# Variants of a nanobody against an actinomycete S4 domain protein

The target was an RNA-binding S4 domain-containing protein from Actinomycetes. The site addressed by the binder, a nanobody (VHH) of 120 residues, was centered on the end of a helix and the loop after it, and extended to a strand and loop near the N-terminus.

Target sequence: MSEIQDVPVRLPVKLGQFLKLSGLVDSGSEASDLIASGDVDVDGELETRRGRQLHGGEIVTVTTDAWEARGRVVDASA

Starting nanobody sequence: EVQLVESGGGLVQPGGSLTLSCAASGFTSSKDFMAWYRQAPGKKRELVAGIFKDGVIYYDDSVKGRFTISRDNAKNSVYLQMNSLRAEDTAVYYCARYIPTDDDDYGPVWGQGTLVTVSS

Structure prediction before any mutation:
């Protein structure tokens, strides 16, 4: 099921903002909680800072006990 | 307070069409993005189509050529015309927009959702 969905965003974008734009979370506080809890990887590396800047091409993976989802950061202006 | 209200969902046969509407009430000035998302049972919510302030439009590959997003700024509304519907399009469809609320919190505003069922 773990398909990678392209998520078009204006770059650069912060990780927390990306999660909100992807539709995976309902709020900024939910995004912050997932990131701080260690449930989020960027290109396979754990990231706990919601302010991590993304520049295009990264794959963001959220993995919880209940589900997994992956989004690719895509430049919306291309 | 901004509220988004989706409408237009229902039961439709494969190959059929529906038009979803999303009306915003309250303050709606946004720099960025209005979009439709969908969530099928047992799946995560995913972006379907979006329209940026400057008119740039995005479609997920699975709906490209079948769905059309449009925006009526005078009515604070966004629309999703869905044609050639398939069973895999069955989901609750949510409208969302980004509204700056705090310095770093670009939290989306979500509607309540409208159910689209595609079944023969």
């Amino acid at each position: 099921m773990s398909e990678i969905q392209d998520v078009p965003v204006r770059l650069p974008v912060k990780l927390g903002q990306f999660l909100k734009l992807s539709g995976l979370v309902d709020s900024g506080s939910e995004a912050s909680d997932l990131i701080a809890s260690g449930d989020v990887d960027v290109d396979g590396e754990l990231e706990t800072r919601r302010g991590r800047q993304l520049h295009g091409g990264e794959i963001v993976t959220v993995t919880t006990d209940a589900w997994e989802a992956r989004g690719r950061v895509v430049d919306a202006s291309a | 307070e901004v509220q988004l209200v989706e409408s237009g969902g229902g039961l439709v046969q494969p190959g059929g069409s529906l038009t979803l509407s999303c009306a915003a009430s309250g303050f709606t000035s946004s720099k960025d993005f209005m979009a439709w998302y969908r969530q099928a049972p047992g799946k995560k919510r995913e972006l379907v189509a979006g329209i940026f302030k400057d008119g740039v439009i995005y479609y997920d590959d699975s709906v490209k050529g079948r769905f059309t997003i449009s925006r009526d700024n005078a009515k604070n509304s966004v629309y999703l015309q869905m044609n050639s519907l398939r069973a895999e399009d069955t989901a609750v469809y949510y409208c969302a927009r980004y509204i700056p609320t705090d310095d770093d919190d670009y939290g989306p505003v979500w509607g309540q959702g409208t159910l689209v069922t595609v079944s023969s």

All structures and binding outcomes described here were computed, and none was measured. Residues are numbered sequentially along each chain, without an antibody numbering scheme.

In the starting model, the binder's F33, Y37 and Y98 gathered around target L21, while framework residues R45 and W110 met the target loop at G23 and D26. Binder L47 and Y58 lay against target P8. Salt bridges joined binder D54 to target R10 and binder D105 to target K20. Each variant was made from, and compared with, the best design at that point, called the baseline.

## Y98E

In CDR3, Y98 rested against target K20 and L21 and formed a hydrogen bond to the K20 backbone. For the Y98E variant, predicted affinity fell relative to the starting design, which remained the baseline.

The variant could not be placed reliably on the target. Glutamate might seem a natural partner for lysine, but it probably could not replace the nonpolar surface and reach of the tyrosine.

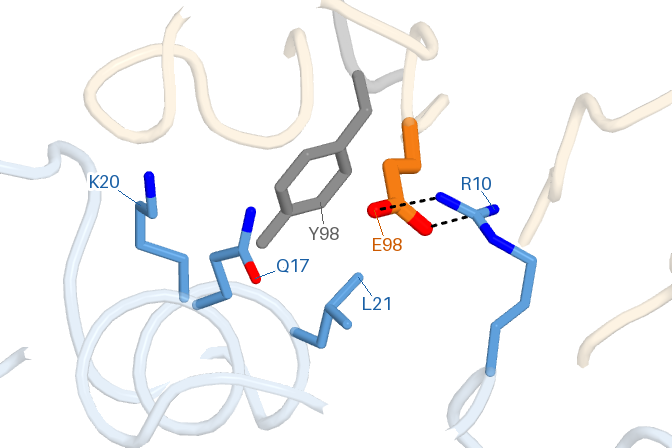
The Y98E swap near target R10, Q17, K20 and L21, with the old side chain in gray, the new one in orange and target residues in blue. Dashes in these pictures mark polar contacts in a single prediction; a bond that most other predictions lack is treated as absent in the text.

## Y58W

The CDR2 residue Y58, which lay against target P8, was exchanged for tryptophan. This variant's affinity was estimated to be higher than that of the baseline, and Y58W was carried forward.

W58 kept the contact with target P8 and also reached D6, while binder F52 came to touch P8 as well. Proline rings stack well on aromatic faces, and the broader indole probably covered this stretch of strand more fully.

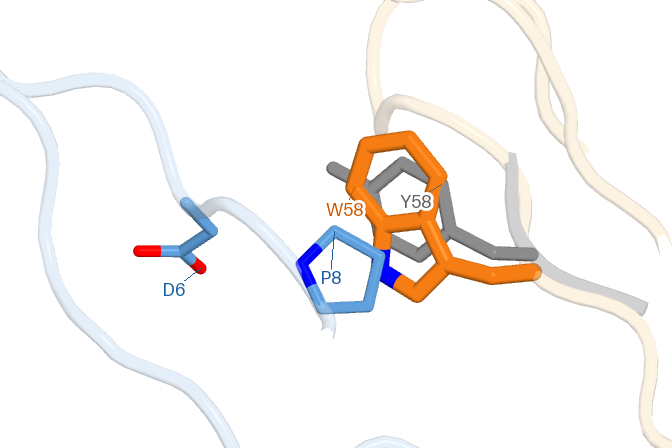
The Y58W swap beside target D6 and P8.

## F33R/D54M

F33 in CDR1 leaned on target L21, and D54 in CDR2 paired with target R10. The binder was modified through F33R/D54M, and its modelled affinity fell sharply. Neither swap was kept.

No dependable binding geometry emerged. One swap put a charge beside a leucine and the other removed the partner of an arginine. Either could have been costly, and this variant did not separate them.

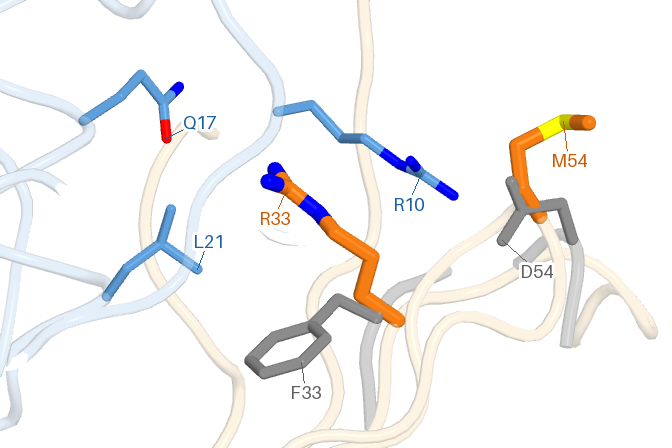
F33R/D54M laid onto the earlier design's pose, with target R10, Q17 and L21.

## D104Y/P108R

In the baseline's CDR3, D104 lay against target R50 and formed a salt bridge with it, while P108 touched target K20, D26 and S27. When D104Y/P108R was put into the binder, predicted affinity dropped steeply, and the baseline stood.

The modelled complex was too uncertain to yield contacts. Together the swaps removed an acid and added a base near positively charged target residues, and they also took a stiffening proline from the loop. Charge and loop shape may both have contributed.

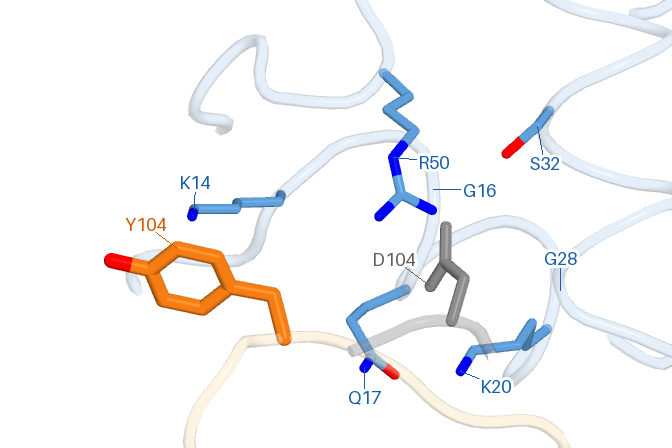
D104Y laid onto the earlier design's pose, with target residues including Q17, K20 and R50.

## T101Y

T101 in CDR3, which had no steady contact with the target, was replaced by tyrosine. The binder bearing T101Y was predicted to engage the target less tightly than the baseline did, and the swap was set aside.

Y101 found no lasting partner either, although binder Y98 gained a contact with target Q17. The contacts did not explain the loss.

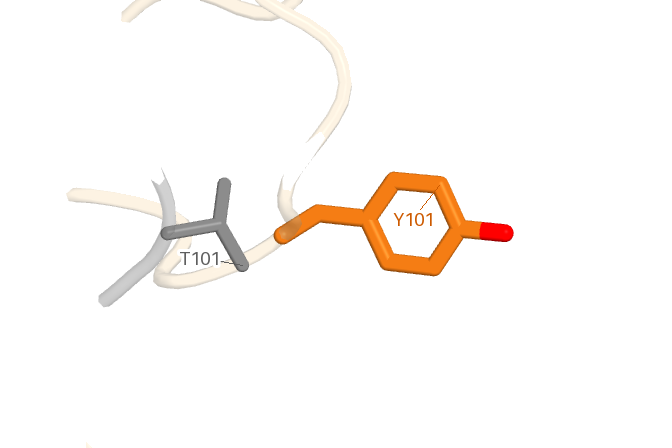
The T101Y swap, with the old binder laid onto the new pose and no target residue near enough to draw.

## W58Y/G107E

W58 covered target D6 and P8, whereas G107 in CDR3 only grazed target K20 and G28. For the W58Y/G107E variant, computed affinity rose, and it became the baseline.

Y58 touched only P8. E107 lay against target S27 and formed a hydrogen bond to the backbone of G28. Nearby, binder D105 gained salt bridges with target K20 and R50, while D104 lost its bridge to R50. Because position 58 had reverted, this design differed from the start by G107E alone, which pointed to the glutamate as the source of the gain. Target G28 sits at the start of a helix, where exposed backbone NH groups commonly welcome a carboxylate.

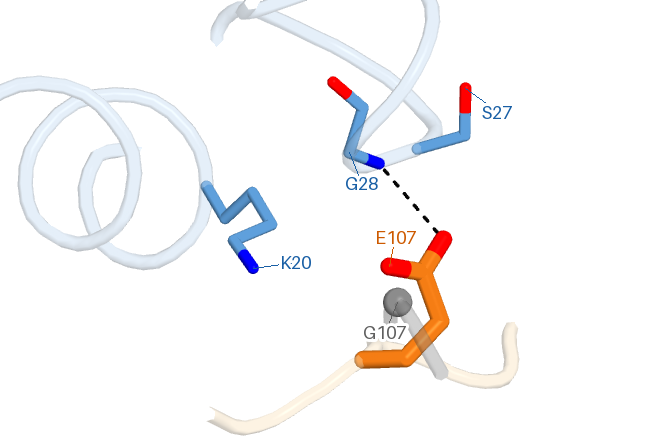
The G107E swap with target K20, S27 and G28.

## V56D

V56 in CDR2, which rested against target R10, was changed to aspartate. The variant's affinity was estimated to be close to that of the baseline, so valine was retained.

D56 formed a salt bridge with R10. That arginine already had a partner in binder D54, and a further ion pair may only have repaid the lost nonpolar contact and the cost of stripping water from the acid.

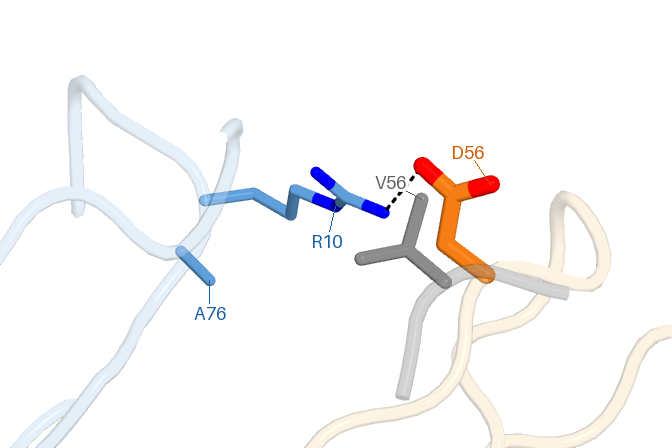
The V56D swap near target R10 and A76.

## D103Y

D103 in CDR3 made no persistent contact with the target. With the binder modified through D103Y, predicted affinity held steady, and the baseline was unchanged.

The tyrosine was no more engaged than the aspartate had been. Neither the charge nor the ring appeared to matter much at this position outside the interface.

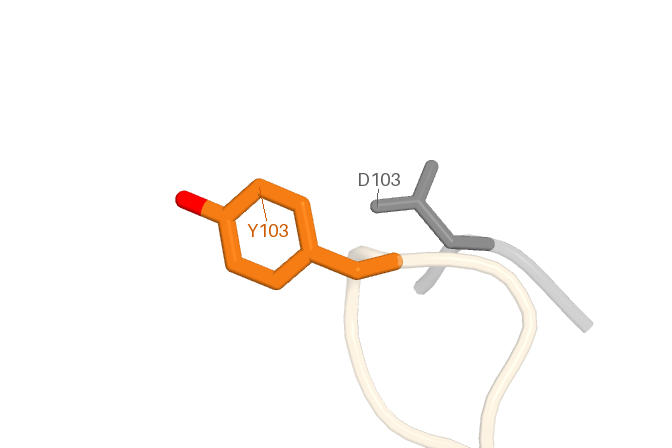
The D103Y swap, with no target residue close enough to be shown.

## E107I

The baseline's E107 touched target S27 and was hydrogen-bonded to the G28 backbone. When E107I was introduced, modelled affinity fell by a wide margin, and glutamate stayed.

I107 made no stable contact, and a new backbone hydrogen bond from binder D104 to target Q17 evidently did not compensate. An isoleucine side chain cannot accept a hydrogen bond, and its branched, nonpolar bulk probably suited this polar spot poorly.

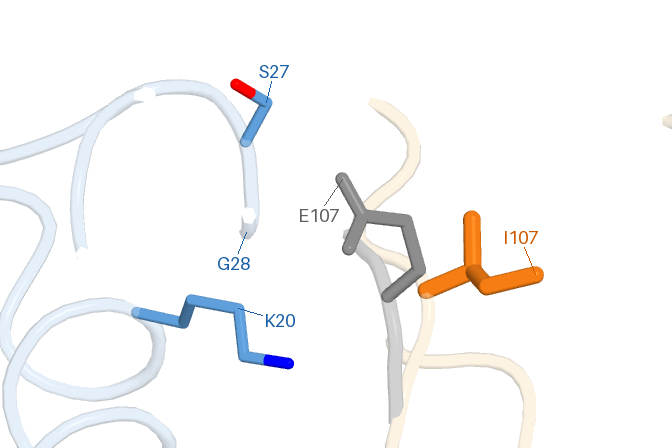
The E107I swap with target K20, S27 and G28.

## E107T

The same glutamate, the partner of target S27 and G28, was next replaced by threonine. The binder bearing E107T was expected to engage the target less tightly than the baseline did, and it was not taken forward.

T107 merely brushed target K20. Although polar, threonine is uncharged and was probably too short to reach the backbone that glutamate had bound.

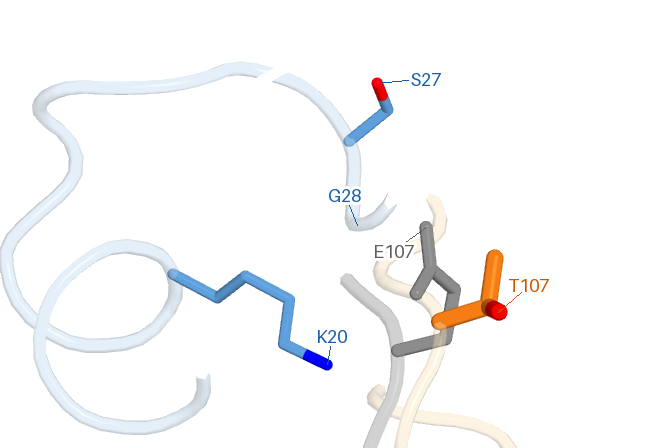
The E107T swap near target K20, S27 and G28.

## P108R

P108, which in this baseline lay against target K20, was changed to arginine on its own. For the P108R variant, predicted affinity fell far below the baseline's, and proline was kept.

No trustworthy pose was obtained. Arginine would have brought a positive charge close to K20 and released the backbone constraint of proline, either of which could have disturbed CDR3. This swap might therefore have sufficed for the earlier D104Y/P108R result, leaving the effect of D104Y unknown.

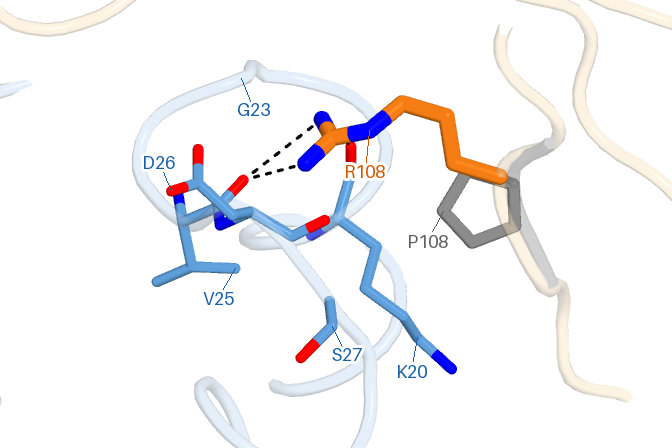
The P108R swap among target K20, G23, V25, D26 and S27.

## D54Q/Y58E

Within CDR2, D54 held its salt bridge to target R10 and Y58 rested on target P8. The D54Q/Y58E variant's affinity was estimated to be much lower than that of the baseline, and both swaps were discarded.

The binder's position on the target became uncertain. Glutamine removed the charge facing R10, while glutamate removed the ring on P8 and added an acid near target D6. Both were plausible causes, but their shares could not be assigned.

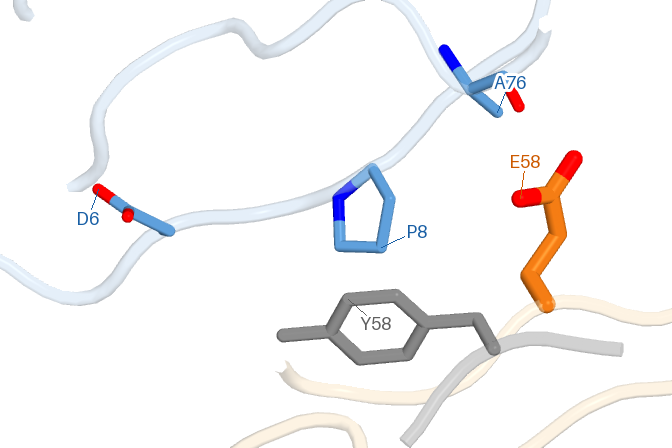
The Y58E swap with target D6, P8 and A76.

## Y58W in the presence of E107

Y58 still lay against target P8, now in a binder that carried E107. The binder was again modified through Y58W, and its computed affinity rose. The variant, with both W58 and E107, became the baseline.

W58 contacted P8, this time without an added contact to D6. Tryptophan had thus been favored over tyrosine in two backgrounds, and better coverage of the proline was the likelier common explanation.

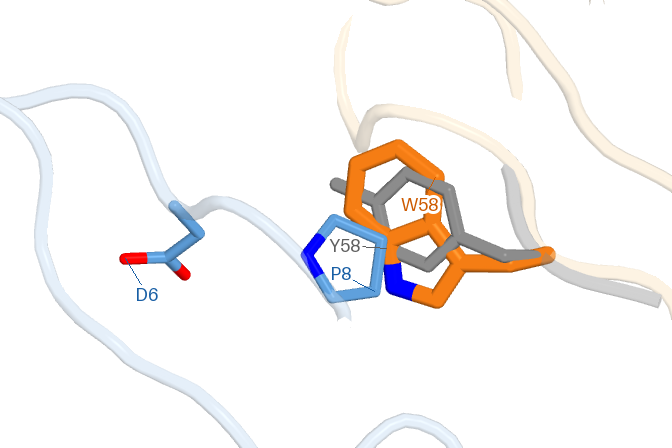
The Y58W swap shown with target D6 and P8.

## E107A

Binder E107, still resting on target S27 and bonded to the backbone of G28, was shortened to alanine. When E107A was put into the binder, predicted affinity fell, and the baseline kept its glutamate.

A107 had no regular contact with the target. Alanine, threonine and isoleucine had all lost the hydrogen bond to G28, which suggested that this position called for both the length and the carboxylate of glutamate.

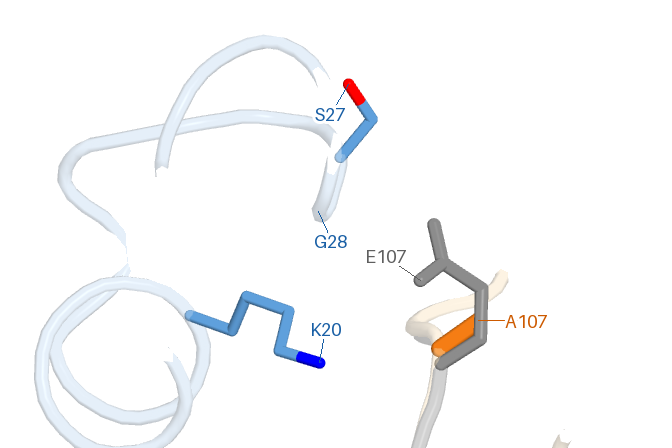
The E107A swap with target K20, S27 and G28.

## V56S/W58Y

In this baseline, V56 made only glancing contact with target R10 and A76, and W58 sat on target P8. The binder bearing V56S/W58Y was predicted to engage the target far less tightly than the baseline did, and neither swap was retained.

S56 formed a hydrogen bond to R10 and Y58 stayed on P8, but binder E46 lost its contact with target Q5. Undoing Y58W presumably accounted for part of the decline. Serine may also have carried a cost despite the new hydrogen bond, although V56S was not examined alone.

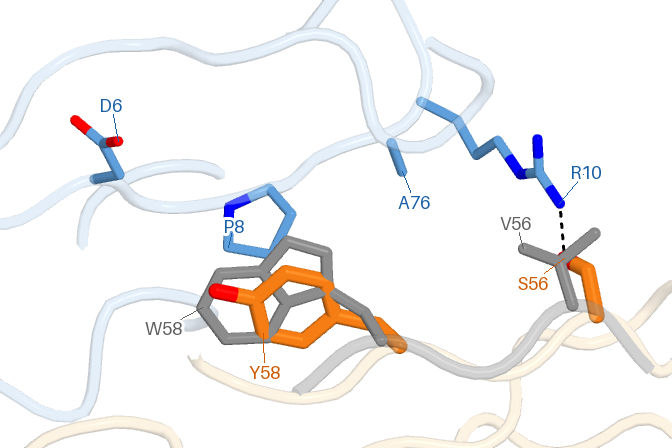
The V56S/W58Y swaps with target D6, P8, R10 and A76.

## K53G

K53 in CDR2, which had no lasting partner on the target, was replaced by glycine. For the K53G variant, modelled affinity rose, and it became the baseline.

G53 was no more engaged than the lysine, so direct contacts did not explain the gain. Removing a positive charge from the loop facing target R10 may have helped, or glycine may have eased the turn between binder F52 and D54.

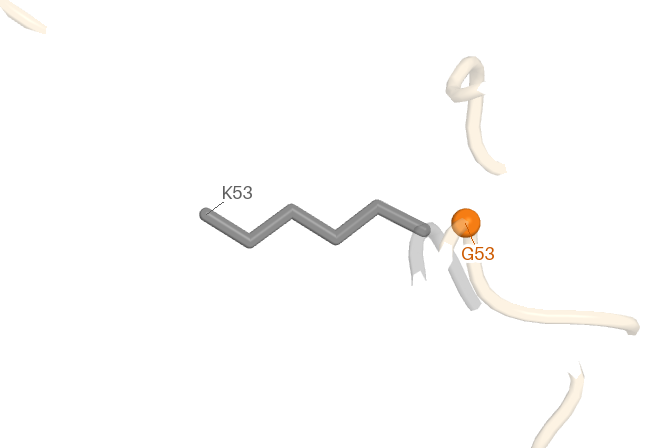
The K53G swap, with no target residue within drawing range.

## D54Y

Binder D54, the salt-bridge partner of target R10, was exchanged for tyrosine. The variant's affinity was estimated to be far lower than that of the baseline, and aspartate remained.

Y54 lay against R10 but could not pair with its charge. Binder F52 also lost its contact with that arginine, while binder D105 came to touch target Q17. The new contacts were apparently a poor substitute for the ion pair.

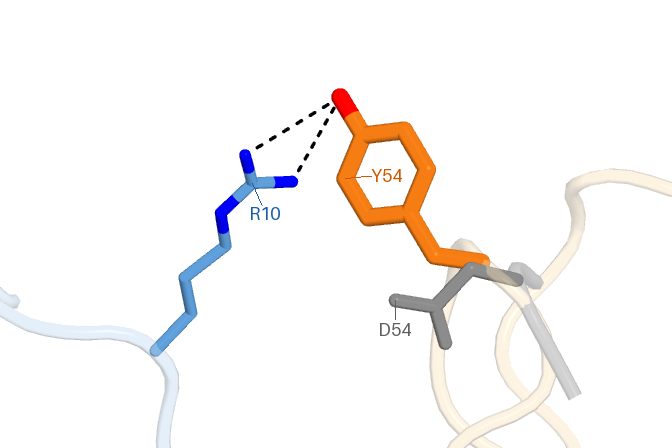
The D54Y swap beside target R10.

## D54N

The same aspartate facing target R10 was replaced by asparagine, which has nearly its shape but no charge. With the binder modified through D54N, predicted affinity fell steeply, and the swap was not kept.

N54 held no steady contact with the target. So large a loss from so small a change pointed to the negative charge as the important feature. Its removal could also account for the D54Y result and may have contributed in the variants carrying D54M and D54Q.

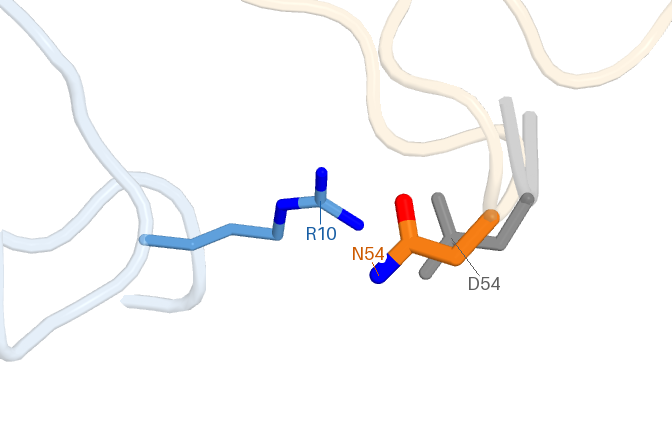
The D54N swap beside target R10.

## The final design and what the target favored

The best design of the series carried K53G/Y58W/G107E and was predicted to bind far more tightly than the starting nanobody.

Final nanobody sequence: EVQLVESGGGLVQPGGSLTLSCAASGFTSSKDFMAWYRQAPGKKRELVAGIFGDGVIWYDDSVKGRFTISRDNAKNSVYLQMNSLRAEDTAVYYCARYIPTDDDDYEPVWGQGTLVTVSS

Its interface was modelled with confidence. Binder W58 covered target D6 and P8, and binder E107 added a salt bridge with target K20 to its contacts with S27 and G28.

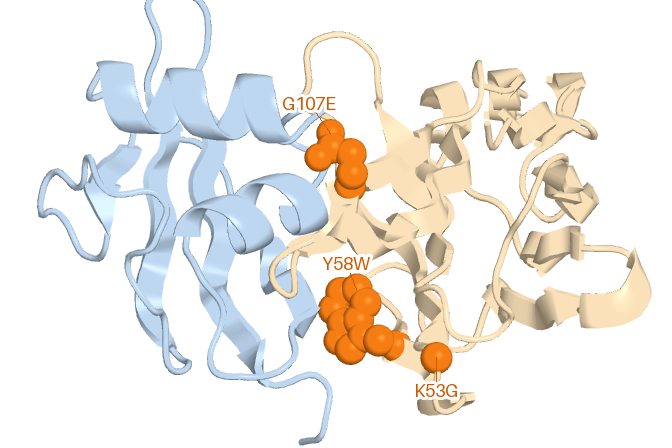
The whole final complex, with the target in pale blue, the binder in pale orange and the side chains that differ from the start as orange spheres.

The predictions favored a binder that laid aromatic rings on the target's nonpolar patches and placed acids at its basic residues. That meant F33, Y37 and Y98 around target L21, and tryptophan in preference to tyrosine at position 58, over target P8. It also meant aspartate at 54 for target R10, and glutamate at 107 to reach target G28 and K20. Proline was preferred to arginine at 108, and glycine to lysine at 53. Binder Y37, R45, D105 and W110 made further polar contacts in the model, although their importance was not tested.

The predictions disfavored neutral residues at 54, short or nonpolar ones at 107, an acid in place of the ring at 98, and arginine at 108 beside target K20. Additions did not help for their own sake: a second acid near target R10 brought no predicted gain, and tyrosine outside the interface made no difference at binder position 103 and was unfavorable at 101.